The starting design is a 64-residue helical minibinder aimed at the bacterial ribonuclease VapC.

Target sequence: MTDIYAESSAVLRWLLGAPNADQIEELLASAARITTSAITSPEVGRTLRRLVATQALSPEARDRAWVRFKSAIAHWTVYAVTDEVLARVSEVFPGEPLRTVDAIHLATAAQYGAEIGVPLVVSTDDRVKRNALGLGLLVSDSL

Starting binder sequence: DLEELKKLFEASKGDKDKFKEFWKVLREFLKKNAKDGDSGDENWDIIDFVLDVFDDEDIFFSNL

Folding the sequences together gives this model.
Amino acid sequence: MTDIYAESSAVLRWLLGAPNADQIEELLASAARITTSAITSPEVGRTLRRLVATQALSPEARDRAWVRFKSAIAHWTVYAVTDEVLARVSEVFPGEPLRTVDAIHLATAAQYGAEIGVPLVVSTDDRVKRNALGLGLLVSDSL
Amino acid sequence: DLEELKKLFEASKGDKDKFKEFWKVLREFLKKNAKDGDSGDENWDIIDFVLDVFDDEDIFFSNL
């Protein structure tokens, strides 16, 4: 079993029942430890609100997803967005461009790898996956 | 339909006026889809596309 870093794109797909949600769930269930950033909660929450505001998602589906998320994250290891992470975010990544939030995820996962052990980055985002590979992290390629 | 929206989105990259027009078309599509989808209310292809639009908007179009 390996440690995973759960990145927001995969978390959202898992919460909302994407076609690959079962695959994501299997990865989460098989992990020795599930880790993420403190930024994941506001990212998930704001994204769910944007989906409702654009009418892509019902308020009821948002509420169900949020409850599921809060229940799950209570069992995960959540890392603070430290000054060290923020300093790394300002430096170049191997697969630019990135959103600031993507850079926070990658910097957090890389720091975890350096201090604890290289995690499997579970993400559906091509920019995140490309950069994770470039940083020497493991990646959920099939997502 | 969704495939036409995807083509409009790709064509709008790097062009603020085309992106504004794309958003108008997208909003009307999502409004219509919300009314038509009363039993399931989630269409995964649409949600996945909208999530992609949010991601690229944040990178390429955040000042629109």

The binder rests mainly on its third helix. There, I47, V50, L51 and F54 gather around the target's own L51, while W44 lies against target R13, L16, A18 and P19. Acidic side chains along the same helix pair with target R13, R50, R99 and R127. From the binder's second helix, W23, L30 and A34 cover target T54, Q55 and A56. All structures and binding effects here are computed estimates that would need confirming by experiment.

Trial 1 makes the swap D52E, lengthening a third-helix acid that forms a salt bridge with target R13. Following this swap, the binder is predicted to bind about as tightly as the starting design, which stays in place. E52 finds no steady partner, and binder L51 and D56 lose their contacts with target R13 and R127, respectively. These contacts appear to be dispensable.

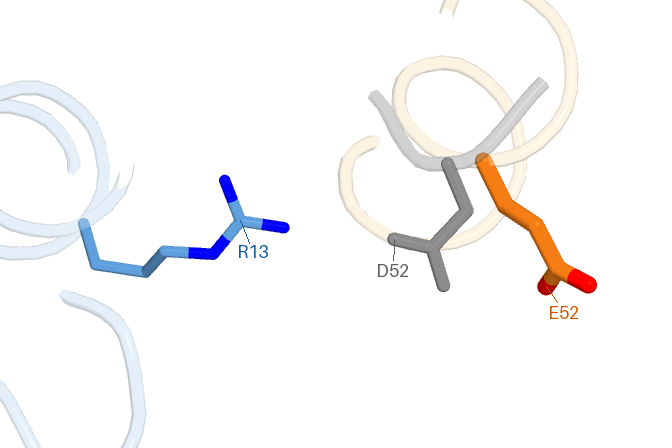
D52E beside target R13, with the old side chain in gray, the new one in orange and the target in blue. Each close-up shows one of several predicted models, with close polar atoms joined by dashes; the text follows the consensus of the predictions, so the two can differ.

Trial 2 combines A34L, I47F and E57K, whose original residues meet target Q55, L51 and R50, respectively. This yields a binder expected to grip far less firmly than the starting design. No reliable bound arrangement emerges. Crowding and charge repulsion are both plausible, but this trial cannot separate them.

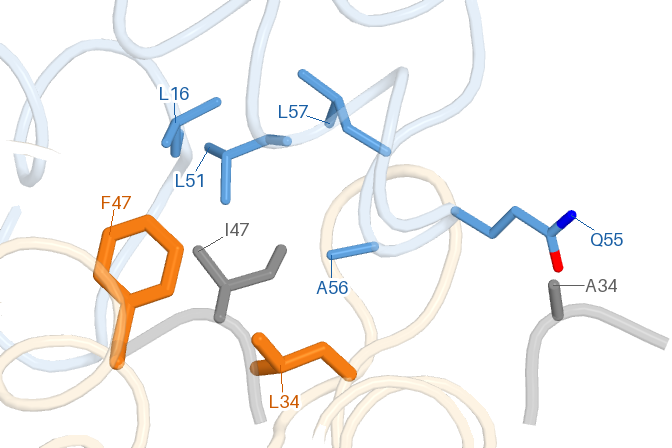
I47F and A34L with target L16, L51, Q55, A56 and L57.

Trial 3 tries D48V, replacing another third-helix partner of target R13 with a small hydrophobic residue. Against the best design so far, it likely loses on predicted binding. V48 touches target A18, binder D55 turns from target R99 to R13, and binder W44 loses touch with that arginine. Removing the acid seems to unsettle the surrounding charge pairs.

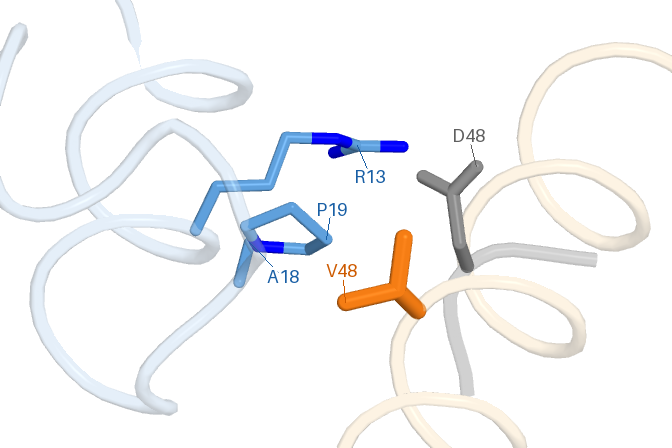
D48V with target R13, A18 and P19.

Trial 4, F54Y, adds a hydroxyl to the third-helix ring lying against target R50, L51 and T54. The computed effect on binding is detrimental. Y54 hydrogen-bonds to target T54 and the backbone of target R50, but binder W23 no longer rests on T54. The new bonds may not repay the lost packing and the cost of taking a hydroxyl out of water.

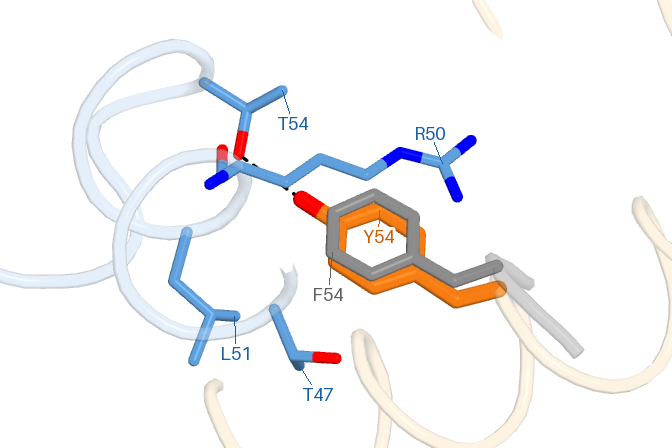
F54Y with target T47, R50, L51 and T54.

Trial 5, L51D, puts an acid where the binder's leucine touches target R13 and L51. Compared with the best design so far, it produces much looser predicted binding. The binder has no dependable placement. Even with an arginine nearby, burying a charge against a hydrophobic patch is probably costly.

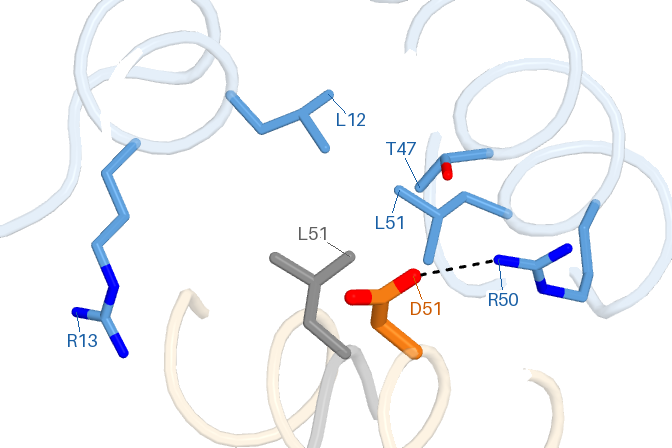
Binder L51D with target L12, R13, T47, R50 and L51.

Trial 6, I47T, makes another neighbor of target L51 smaller and more polar. Following this swap, the binder is predicted to bind far less tightly. Its position on the target becomes uncertain, perhaps because threonine offers too little nonpolar surface to hold the central cluster together.

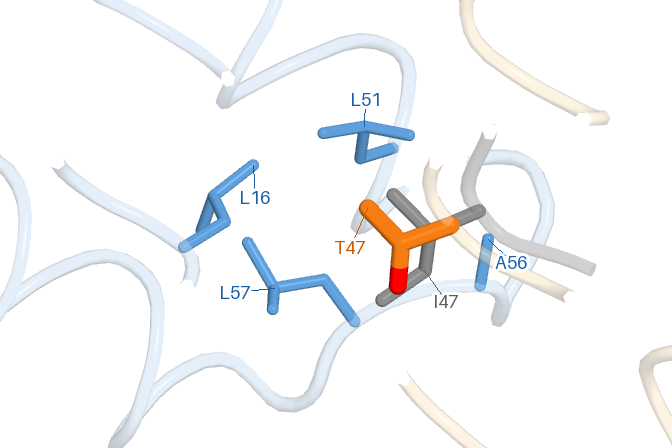
I47T with target L16, L51, A56 and L57.

Trial 7 tests E57K alone, reversing the charge of a third-helix residue paired with target R50. It yields a binder expected to grip less firmly, with no clear docking arrangement. Lysine presumably turns attraction into repulsion. The loss is smaller than in trial 2, suggesting that A34L, I47F or both add harm there.

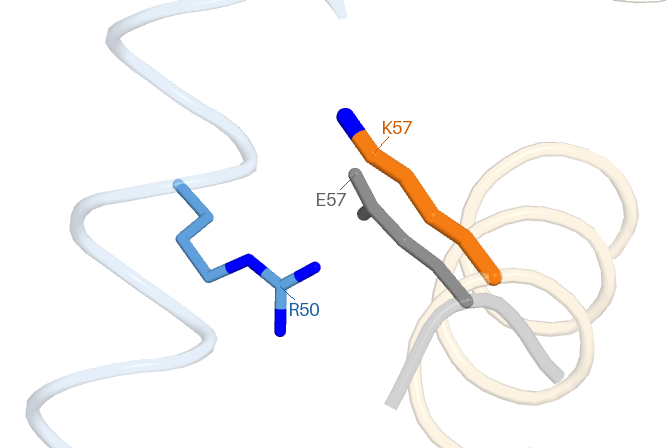
E57K beside target R50.

Trial 8, I47M, replaces the branched isoleucine against target L51 with a longer, flexible chain. Against the best design so far, it likely loses on modelled binding. The complex is too uncertain to read contacts from. Since methionine is also nonpolar, this position may need a particular shape as well as hydrophobicity.

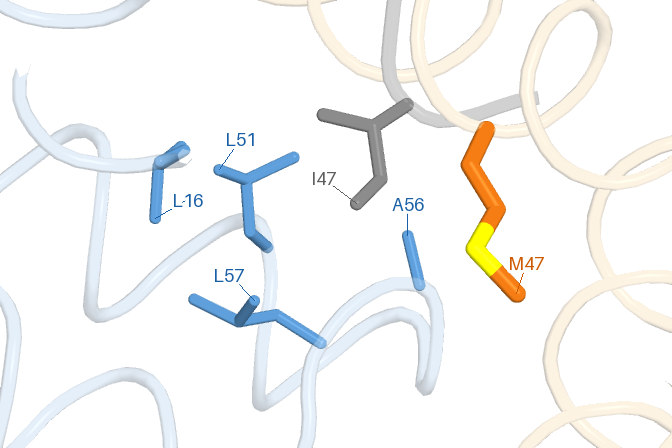
I47M laid onto the earlier design's pose, with target L16, L51, A56 and L57.

Trial 9 combines L30N, F54V and I59E. Binder L30 touches target T54 and A56, F54 covers target R50, L51 and T54, and I59 lies along target P97, L98, R99 and R127. The predicted effect on binding is unfavorable, and no convincing complex forms. Each swap removes nonpolar surface, but none can be blamed individually.

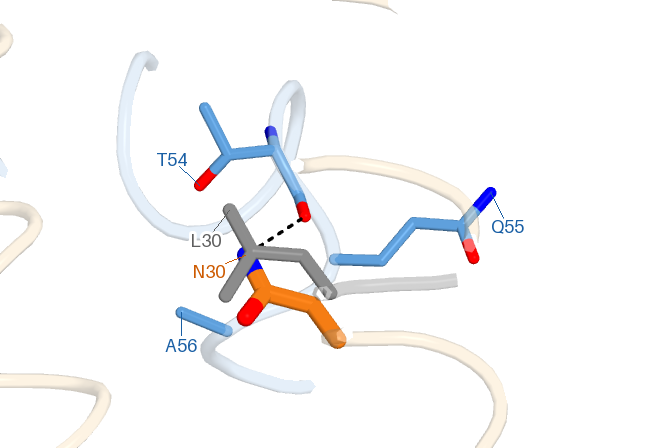
L30N with target T54, Q55 and A56.

Trial 10, D56Y, exchanges a third-helix acid paired with target R127 for an aromatic residue. It produces tighter predicted binding and is carried forward in the best design so far. Y56 has no lasting contact with the target, so the contacts do not explain the gain.

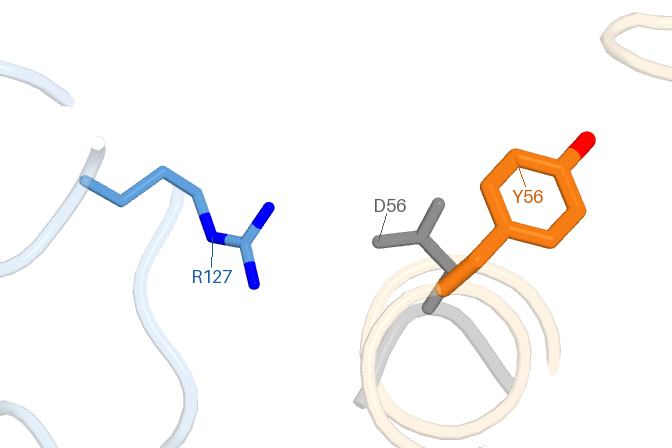
D56Y beside target R127.

Trial 11 adds W23F, K31L and D52F to that design. On the second helix, W23 rests on target T54 and K31 grazes target Q55, while D52 on the third pairs with target R13. Following these swaps, the binder is predicted to bind far less tightly. L31 settles against Q55, but F23 only brushes T54 and F52 hardly reaches R13. The smaller ring, the lost charge or both could be responsible.

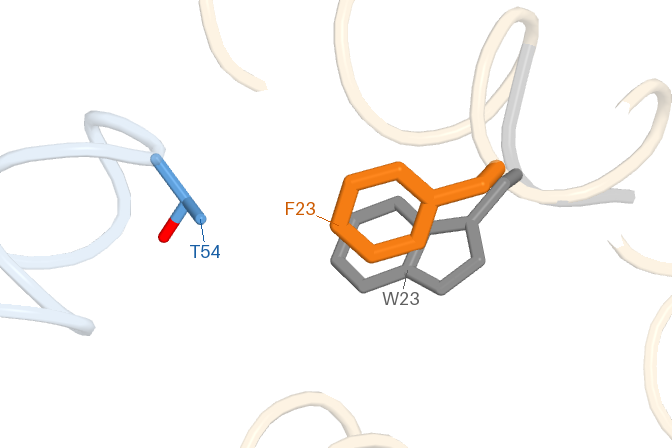
W23F beside target T54.

Trial 12 brings together K20D in the second helix, D38K in the following loop, and D48E. Of the old residues, only D48 steadily engages the target, at R13. The swaps yield a binder expected to grip more firmly, and all three are kept. E48 preserves the salt bridge, while binder loop residues G40 and D41 gain hydrogen bonds to the backbone of target A56 and S58, respectively. A better seated loop may explain the gain, though no single swap can take the credit.

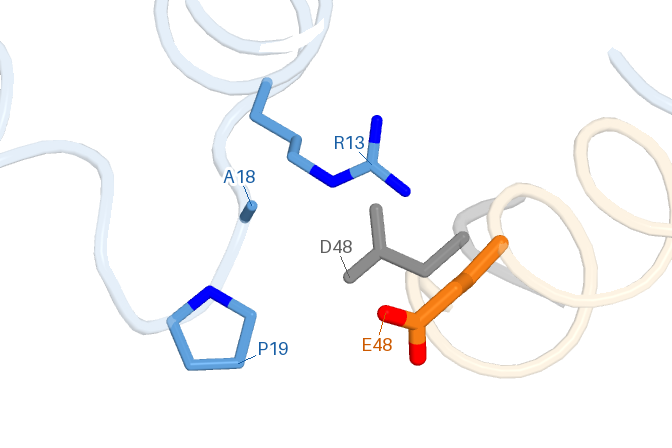
D48E with target R13, A18 and P19.

Trial 13, S62A, alters a residue in the binder's tail with no regular target partner. Against the best design so far, it likely ties on predicted binding and is not kept. Alanine makes no steady contact either, consistent with a position outside the interface.

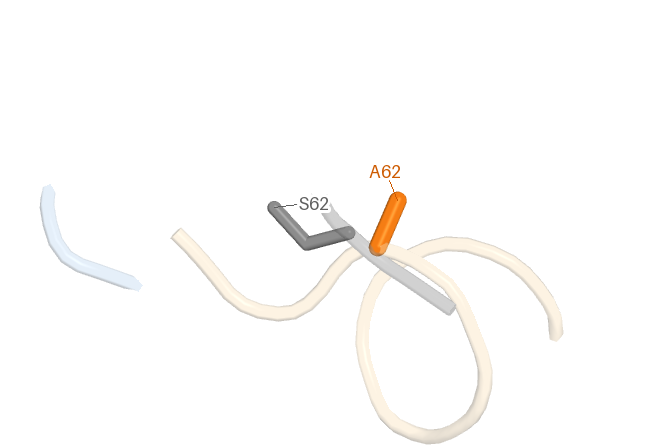
S62A, with no target residue close enough to draw.

Trial 14, N33A, changes a second-helix residue that also lacks a steady target contact. The computed effect on binding is favorable, and the swap is kept. A33 gains no partner. Alanine favors helices and may stabilize this one, but the contacts themselves offer no explanation.

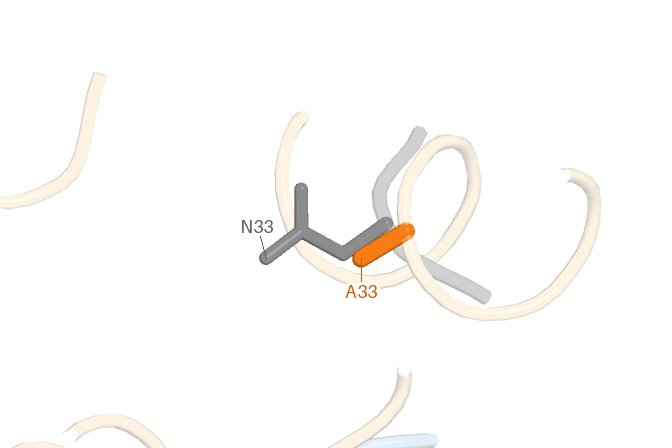
N33A, with no target residue near enough to show.

Trial 15, D55E, lengthens a third-helix acid that now pairs with target R127 while sitting near the like charge of target D125. It produces roughly equivalent predicted binding, so D55 stays. E55 keeps the salt bridge but lies near target D102 as well as D125, and binder I59 gains contact with target P97. Added packing and added repulsion may cancel.

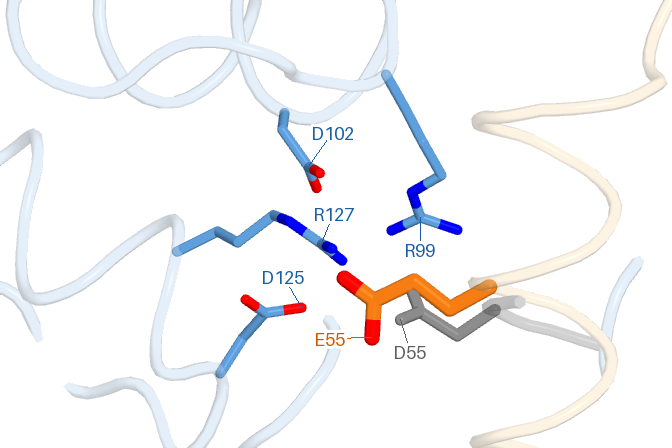
D55E with target R99, D102, D125 and R127.

Trial 16, L30V, shortens the second-helix side chain resting on target T54 and A56. Following this swap, the binder is predicted to bind less tightly. V30 touches target Q55 and A56, and binder I47 loses contact with target L57. Leucine's reach probably helps seat both helices.

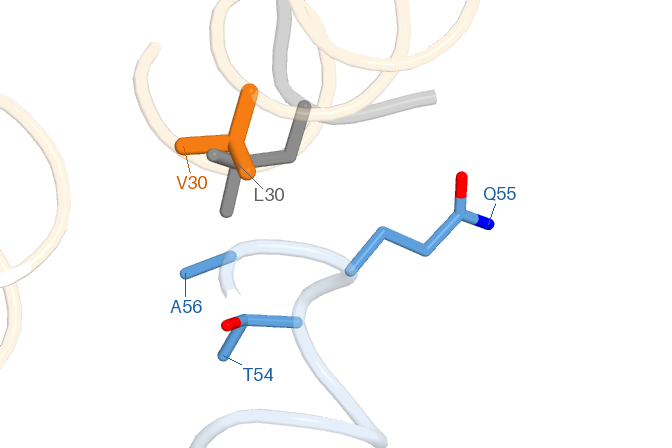
L30V with target T54, Q55 and A56.

The best design overall comes from trial 14 and carries K20D, N33A, D38K, D48E and D56Y. It is predicted to bind far better than the start, with a confidently modelled interface.

Final binder sequence: DLEELKKLFEASKGDKDKFDEFWKVLREFLKKAAKDGKSGDENWDIIEFVLDVFDYEDIFFSNL

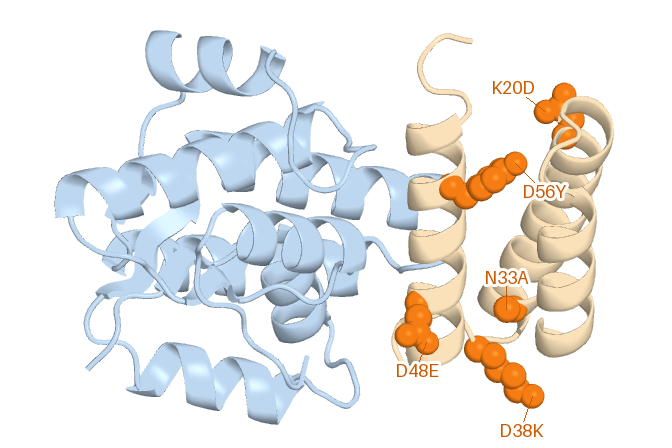
The whole final complex, with the target in pale blue, the binder in pale orange and side chains that differ from the start as orange spheres.

Against this target, the predictions favor a closely fitted hydrophobic center around target L51, with isoleucine at binder position 47, leucine at 51 and phenylalanine at 54. Leucine is preferred to valine at 30. Binder W23, W44, V50 and I59 extend the packing, though none is tested alone. Around this center, the predictions favor acids facing the target's arginines: binder E57 and D58 at target R50 and R99, and either aspartate or glutamate at 55 for target R127. An acid is also preferred to valine at 48, although its bridge to target R13 is not a steady feature of the final model.

The favored design also hydrogen-bonds its G40 and D41 loop to the target backbone, and carries alanine at 33 and tyrosine at 56, which help predicted binding without steady target contact. The changes to avoid are adding polarity or charge to the hydrophobic center, reshaping its side chains, and placing a positive charge opposite target R50.